Engineer: The target is a bacterial YgjP-like metallopeptidase domain-containing protein.

Target sequence: MLNAVTKKSIAYWDDADDLRWAVRHWASKINVNLAEIHLRLMTQKWASISTRGRLTLNTELLEVPRHLGEYVIVHELVHLLVPNHGKVFKSFMSAYMPDWEVCDDALKDYVAIAR

Starting nanobody, numbered sequentially along the chain: QVQLQESGGGLVQAGGSLRLSCAASERILSLRPVGWFRQGPGKEREFAAAILMRLGTTYYADSVKGRFTISRDNDKNTVYLQMNSLKPDDTAVYYCAASRPILLGRYYLPELYDYWGQGTQVTVSS

Co-folded model of the target and the binder:
């Protein structure tokens, strides 16, 4: 649980350009090439990436804490290296983002569950 | 529990304007989103507009786009719906609604909103 009483403030996104910059930053760190970066409102998903490197991010990521949005970015970029969610995928995630499982759990709390 | 109270409804002639307000009992920055729904006589409840409270991103139903403007004042814990160029077809009970979780583009689905106001009547005479 994030708590202002502990003097840690949650960083948020300033705008869409902030999100685009983070994508380029992480693509460089992971050493993958992106063909396109698209921001649009998406239904029922945070992001998608094609095998050719077309990344689409849900603009609603701007409403979640920065670190959780970075988790989504890293998750999609690692799919350019590993297409499924097996042990290799999890190893890459742990290497780039050691707390990725905590981020995944926290992100689920941000989404309404269909009734 | 978030309590929402609408105000600003009334009778207006076609072509006129009204501003609805939705006051929240809690800080509205925790709501993602706040929206307006309406239910006209003999019609199903339908989405009108929504706003995401942190950056002010807005969404509109096609039937009101260009005529209605949703806005917020985070310091007053209030969301507004400015309704211009009103038509008799805009006659409805208008409901303010809110969700704490993000809706992932499903802002038009009333079943995903957990908190609702009691509604305010808007009547547009010809």
């Amino acid at each position: 649980m994030l708590n202002a009483v502990t003097k840690k403030s949650i960083a948020y996104w300033d705008d869409a350009d902030d999100l685009r910059w983070a994508v380029r930053h992480w693509a460089s760190k992971i050493n993958v090439n992106l063909a396109e970066i698209h921001l649009r409102l998406m239904t029922q998903k945070w992001a998608s990436i094609s095998t050719r490197g077309r990344l689409t991010l849900n603009t609603e990521l701007l409403e979640v804490p920065r670190h959780l949005g970075e988790y989504v970015i890293v998750h999609e970029l690692v799919h350019l290296l590993v297409p499924n969610h097996g042990k290799v995928f999890k190893s890459f995630m742990s290497a780039y983002m050691p707390d990725w499982e905590v981020c995944d759990d926290a992100l689920k709390d941000y989404v309404a569950i269909a009734r | 529990q978030v309590q929402l109270q609408e105000s600003g409804g009334g009778l207006v002639q076609a072509g006129g304007s009204l501003r609805l307000s939705c006051a929240a009992s809690e800080r509205i920055l925790s709501l993602r989103p706040v929206g307006w729904f309406r239910q006209g006589p003999g019609k199903e409840r339908e989405f009108a507009a929504a706003i995401l409270m942190r950056l002010g991103t807005t969404y509109y139903a096609d039937s009101v786009k260009g005529r209605f403007t949703i806005s917020r004042d985070n310091d007053k814990n209030t969301v507004y719906l400015q309704m211009n160029s009103l038509k008799p077809d805009d006659t409805a009970v208008y409901y303010c609604a809110a969700s704490r979780p993000i809706l992932l583009g499903r802002y038009y689905l009333p079943e995903l909103y957990d908190y609702w106001g009691q509604g305010t009547q808007v009547t547009v005479s010809s």

Analyst: All structures and binding effects here are computed predictions, not experimental measurements.

Engineer: What happens with I102->K, L103->H, L112->I and D114->R in the binder's CDR3?

Analyst: I102 rests against target W46, E60, E63 and Y110, while L103 and L112 only graze the target and D114 has no lasting contact. The set is predicted to impair binding severely, with no reliable pose. Burying lysine's charge may be costly, but no substitution is isolated.

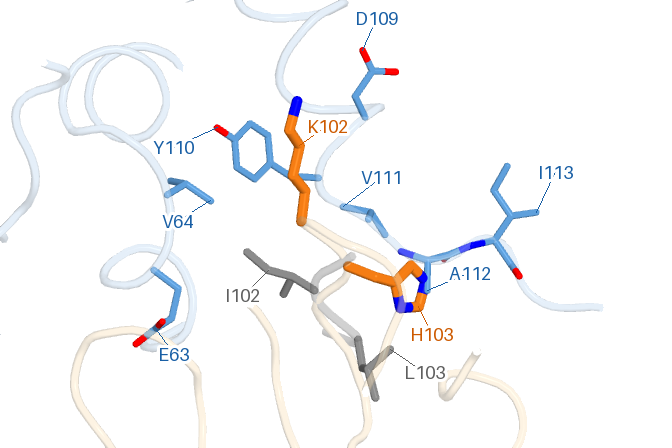
I102->K and L103->H overlaid on the starting pose near target E63, Y110 and V111, with old side chains gray, new ones orange and target residues blue. Only one of the repeated predictions is pictured each time, with dashes for its possible hydrogen bonds; the text goes by what most predictions agree on, which may be fewer bonds.

Engineer: And L104->D alone?

Analyst: This CDR3 leucine lies against target Q44, K45, W46 and V111, and its backbone hydrogen-bonds to Q44 and E60. The result is a large predicted loss, without a dependable pose. Aspartate probably suffers from bringing negative charge into a partly hydrophobic site near target E60.

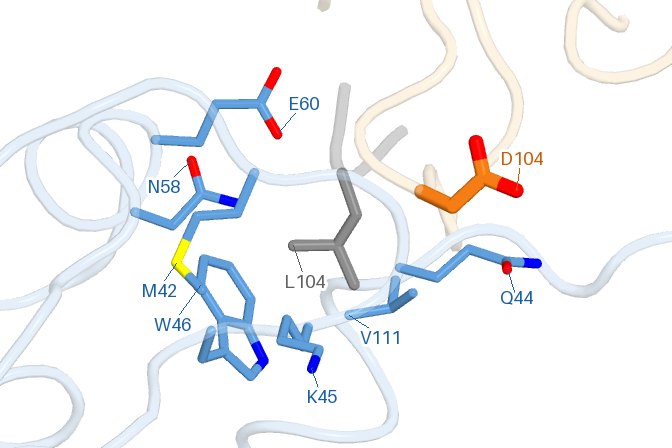
L104->D overlaid on the starting pose, beside target Q44, W46 and E60.

Engineer: What about its neighbor, G105->A?

Analyst: The glycine's backbone hydrogen-bonds to target E60. Alanine is expected to reduce affinity, and its placement is uncertain. The loop may need glycine's backbone freedom, or lack room for a methyl group.

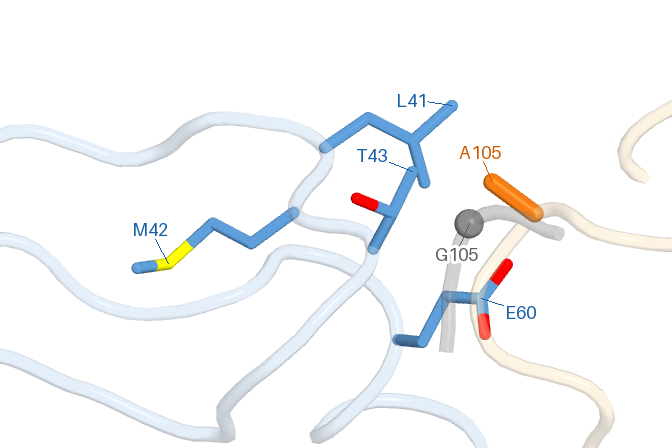
G105->A with target L41, M42, T43 and E60.

Engineer: Suppose we combine R32->T, R54->H, P101->W and G105->W.

Analyst: R32 in CDR1 touches target Y110. R54 in CDR2 meets target Y12 and hydrogen-bonds to the W13 and L62 backbones. P101 sits on target V111 and A112, and G105 bonds to E60. Binding is predicted to weaken sharply, and no convincing pose emerges. Two tryptophans could crowd CDR3, though the other changes may contribute.

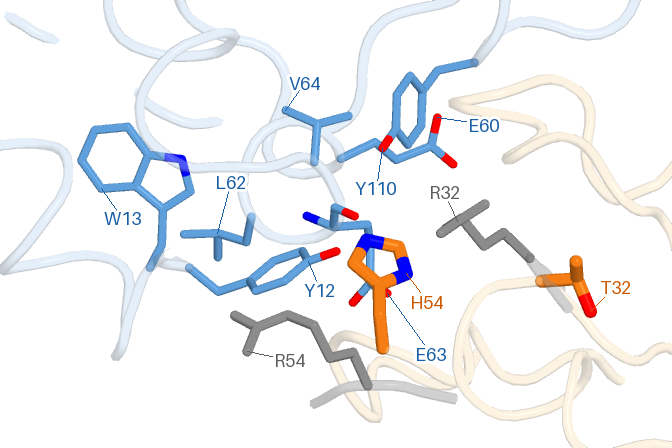
R54->H and R32->T overlaid on the starting pose, near target Y12, L62 and Y110.

Engineer: How does P101->R do by itself?

Analyst: Proline contacts target V111 and A112 from CDR3. Arginine is predicted to improve binding, so this variant becomes the current lead. It keeps both contacts and adds target Y110, plausibly because its long side chain covers more surface.

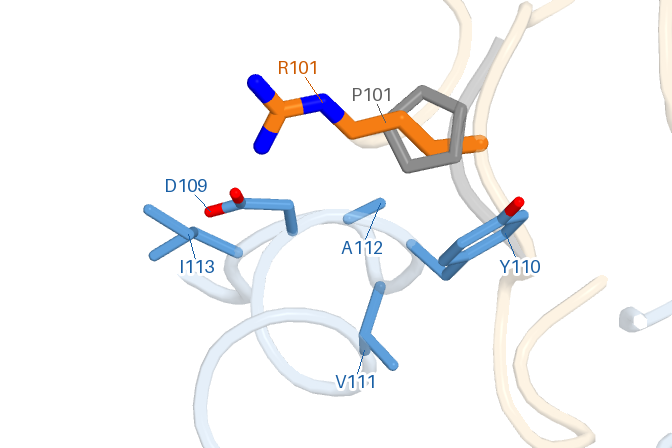
P101->R with target Y110, V111 and A112.

Engineer: On that lead, what about R54->K, I102->T, L103->M and L104->Y?

Analyst: R54 now also touches target E63. I102 and L104 both lie against target W46, with L103 marginal between them. Affinity is expected to fall steeply, and the pose is unresolved. Adding hydroxyl groups at two hydrophobic contacts is one possible cause.

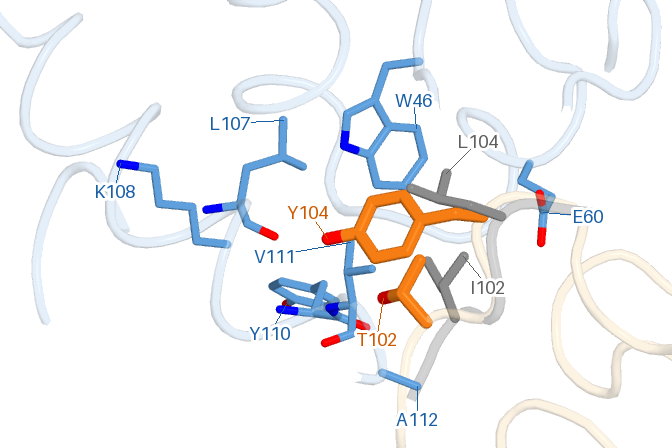
L104->Y and I102->T overlaid on the lead's pose, near target W46, E60 and Y110.

Engineer: And M53->A, L55->A, L104->M and Y107->L?

Analyst: In CDR2, M53 brushes target E63 and L55 leans on target L62. L104 occupies its site by W46, while Y107 contacts target L41 and hydrogen-bonds to E60. This is a heavy predicted loss, with no trustworthy pose. Trimming several side chains may sacrifice too much packing.

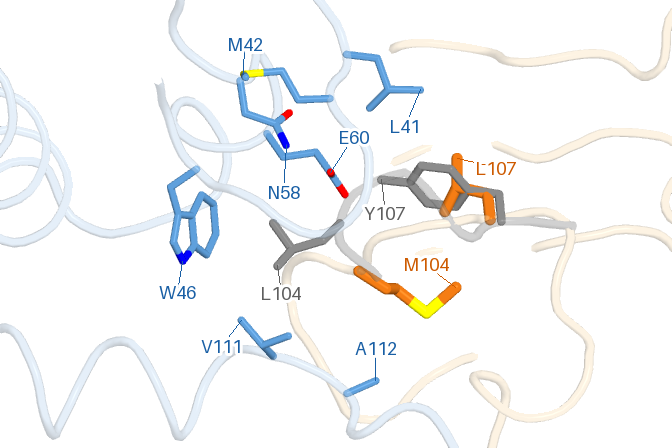
L104->M and Y107->L overlaid on the lead's pose, near target L41, W46 and E60.

Engineer: What do R32->M, R54->F, Y59->F and R106->Q give?

Analyst: R32 meets target Y110, R54 spans target Y12 and E63, and Y59 touches target L41. R106 lies along target Q44 and hydrogen-bonds to the A112 backbone. The combination is predicted to impair binding greatly, leaving the pose uncertain. Removing three arginines may cost hydrogen bonds and attraction to nearby acidic residues.

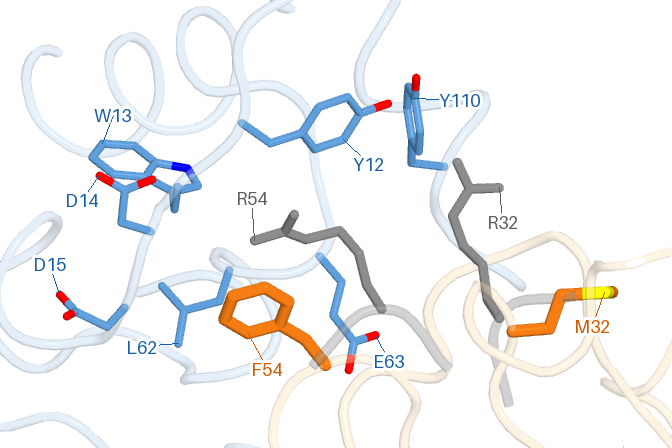
R54->F and R32->M overlaid with target Y12, D14, E63 and Y110.

Engineer: How about L104->I?

Analyst: Leucine here contacts target Q44, W46 and V111. Its isomer is expected to reduce affinity drastically. Isoleucine keeps those contacts and the backbone hydrogen bonds and adds target K45, while binder L112 loses target A112. The contacts hardly explain so large a drop, though branching next to the backbone might strain the loop.

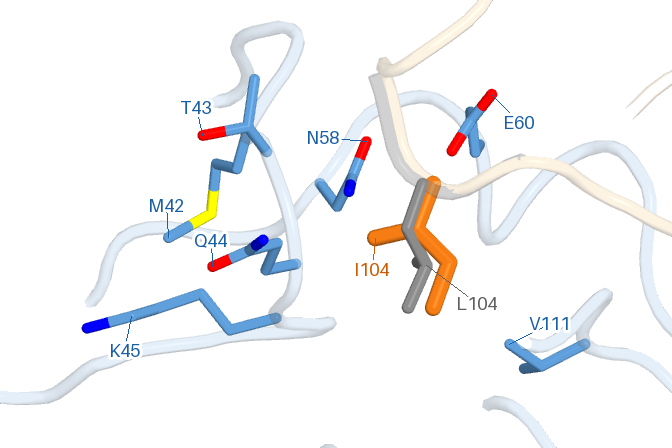
L104->I with target Q44, K45, E60 and V111.

Engineer: Consider R54->I, L55->H, I102->M and L104->F.

Analyst: R54 hydrogen-bonds to the target's W13 and L62 backbones, L55 rests on L62, and I102 and L104 both meet target W46. Predicted binding is essentially unchanged, and the current lead stays. H55 takes over R54's bonds to W13 and L62. M102 keeps the backbone bonds at its position, while F104 adds target T43 and K45 but loses the backbone bond to Q44.

Elsewhere, binder R32 gains a hydrogen bond to target Y110 and R101 reaches D109, while contacts with target L41 disappear. Gains and losses may cancel.

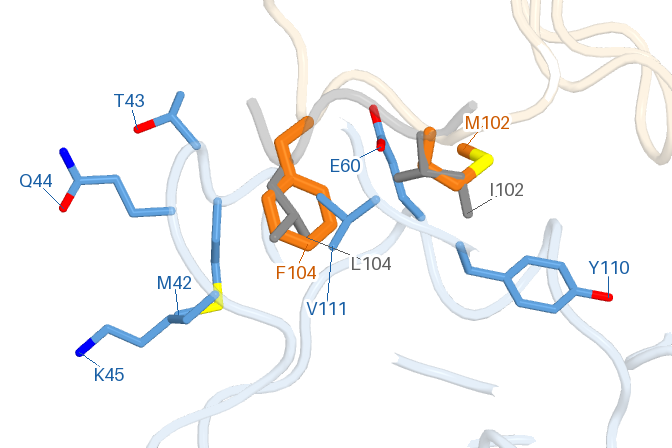
L104->F and I102->M with target T43, Q44, E60 and Y110.

Engineer: What of L52->I, L103->G, G105->D and Y107->F?

Analyst: L52 touches target E63, L103 makes only glancing contact, and G105 and Y107 both hydrogen-bond to target E60. A large loss is predicted, with no settled pose. Aspartate could repel that glutamate, and phenylalanine lacks tyrosine's hydrogen-bonding hydroxyl.

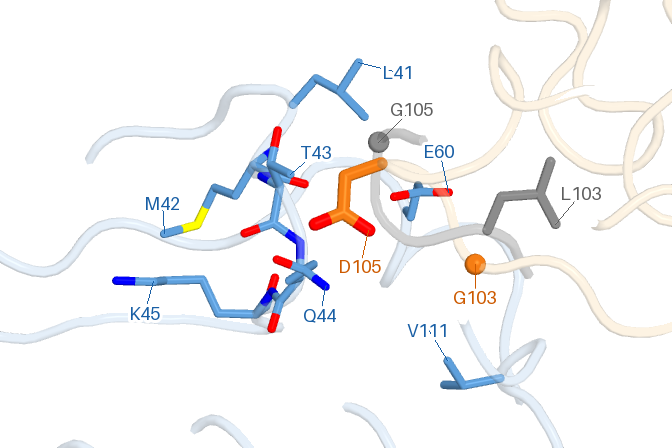
G105->D and L103->G overlaid on the lead's pose, near target T43, Q44 and E60.

Engineer: And L52->F, L55->N, Y59->R and L104->P?

Analyst: The three CDR2 residues contact target E63, L62 and L41 respectively, and L104 pairs its backbone with target Q44. Together the substitutions are predicted to weaken binding severely, without a credible pose. Proline lacks a backbone NH and may distort CDR3, but it is only one suspect.

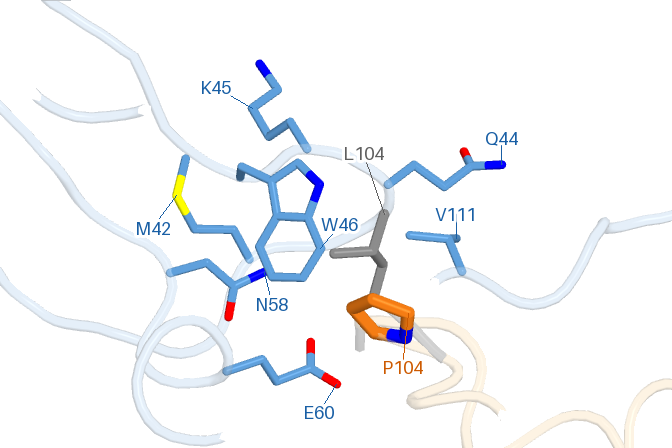
L104->P overlaid on the lead's pose, beside target Q44, W46 and E60.

Engineer: How do R54->N, L104->E, R106->Y and Y107->T fare?

Analyst: R54 reaches target Y12 and E63, L104 and R106 both touch target Q44, and Y107 meets target L41 and E60. Expected affinity drops a long way, and the pose is unclear. E104 may repeat the charge problem suggested by aspartate alone.

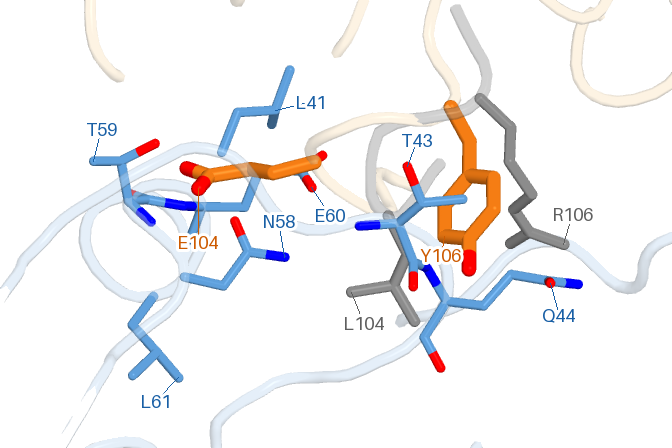
L104->E and R106->Y overlaid on the lead's pose, near target T43, Q44 and E60.

Engineer: What about R54->I, R101->S, G105->V and R106->P?

Analyst: R54 bonds to the target's W13 and L62 backbones, R101 covers target Y110 to A112, and G105 and R106 bond to target E60 and A112 respectively. The predicted loss is severe, with no reliable pose. Since I54 also appears in the neutral variant, the CDR3 changes look likelier causes, although H55 may compensate there.

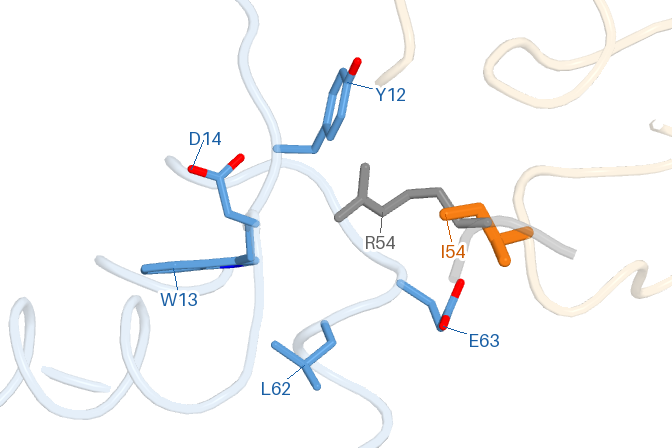
R54->I with target Y12, W13, L62 and E63.

Engineer: And R32->A, M53->I, L55->S and T57->I?

Analyst: R32 contacts target Y110, M53 skims target E63, L55 sits on target L62, and T57 has no consistent partner. This set is expected to enhance affinity and becomes the current lead. S55 still touches L62 and hydrogen-bonds to E63 through both side chain and backbone. A32 and I53 brush target E63, and I57 grazes target T59 and L62. Serine's hydroxyl plausibly suits the glutamate, but no single substitution can be credited.

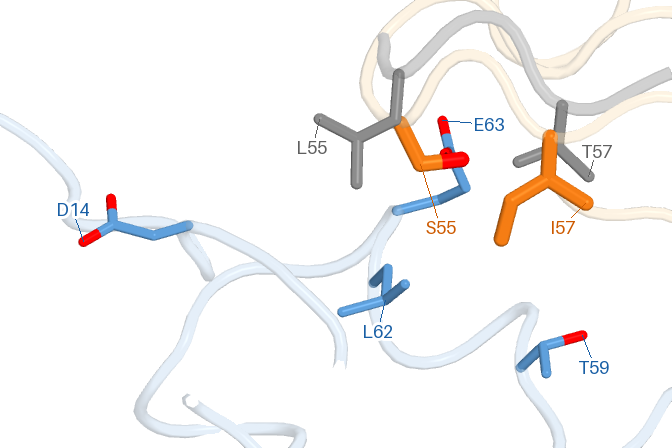
L55->S and T57->I with target T59, L62 and E63.

Engineer: From there, what do I57->Y, Y59->I, G105->L and L112->F do?

Analyst: I57 lightly touches the target, Y59 meets target L41, G105 bonds to target E60, and binder L112 rests on target A112 and A114. They are predicted to impair binding greatly, and no firm pose results. Leucine at 105 is a plausible cause, given that even alanine is unfavorable there.

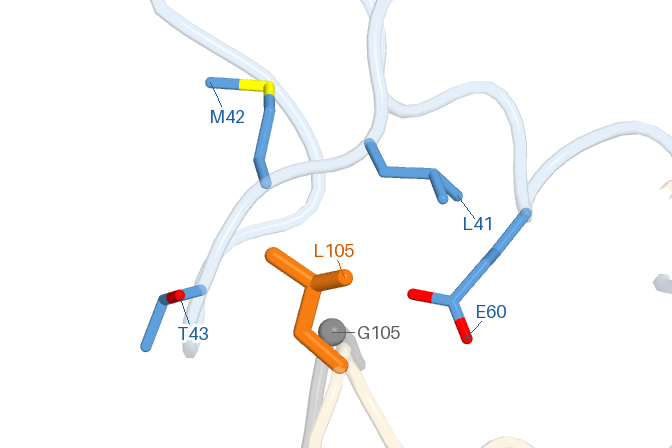
G105->L with target L41, M42, T43 and E60.

Engineer: What about I102->H?

Analyst: Isoleucine nestles among target W46, E60, E63 and Y110, pairing its backbone with Y110 and A112. Histidine is predicted to weaken binding sharply. It keeps the backbone bonds and adds target V64 but loses E60, and binder S55 loses target L62. A flat, polar ring probably fits this site less well than an aliphatic chain.

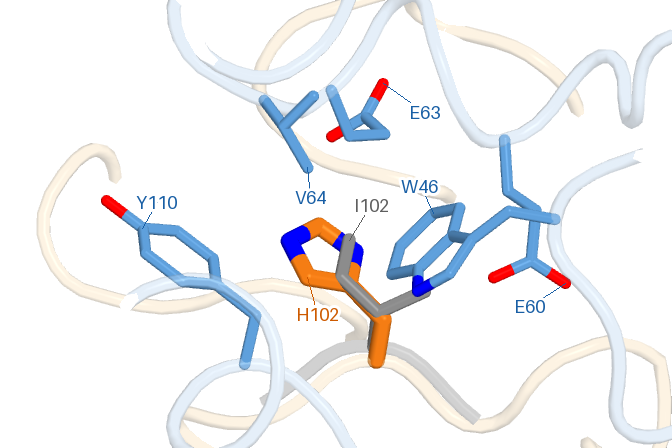
I102->H with target W46, E60, E63, V64 and Y110.

Engineer: Which design comes out best overall?

Analyst: The one carrying R32->A, M53->I, L55->S, T57->I and P101->R. It shows a large predicted gain over the start, with moderate confidence in the modelled interface.

Final sequence: QVQLQESGGGLVQAGGSLRLSCAASERILSLAPVGWFRQGPGKEREFAAAILIRSGITYYADSVKGRFTISRDNDKNTVYLQMNSLKPDDTAVYYCAASRRILLGRYYLPELYDYWGQGTQVTVSS

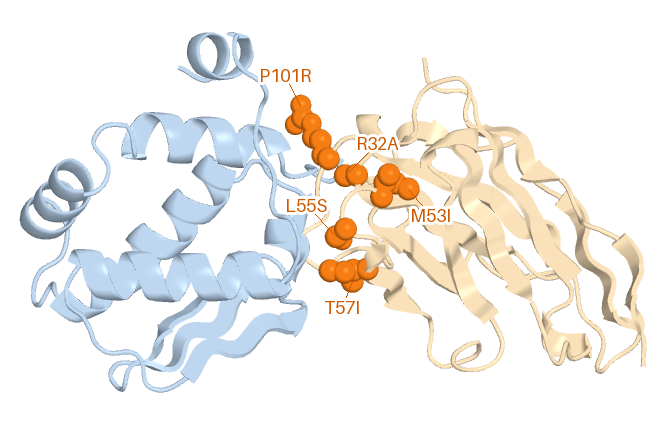
The final complex, with the target pale blue, the binder pale orange and side chains that differ from the start as orange spheres.

Engineer: So what does this target want from a binder?

Analyst: The predictions favor a CDR3 that hydrogen-bonds through its backbone to target Q44, E60, Y110 and A112. They prefer arginine over proline at binder 101, with isoleucine at 102, leucine at 104 and glycine at 105. Methionine at 102 and phenylalanine at 104 appear tolerable, but only one combined variant supports that.

In CDR2, they favor the set containing S55, which bonds to target E63. Binder L52, R54, Y59, R106, Y107 and L112 supply supporting contacts, though none is tested alone.

The predictions argue against histidine at 102, aspartate or isoleucine at 104, and replacing G105. Even a chemically conservative substitution in this stretch can bring a large predicted loss.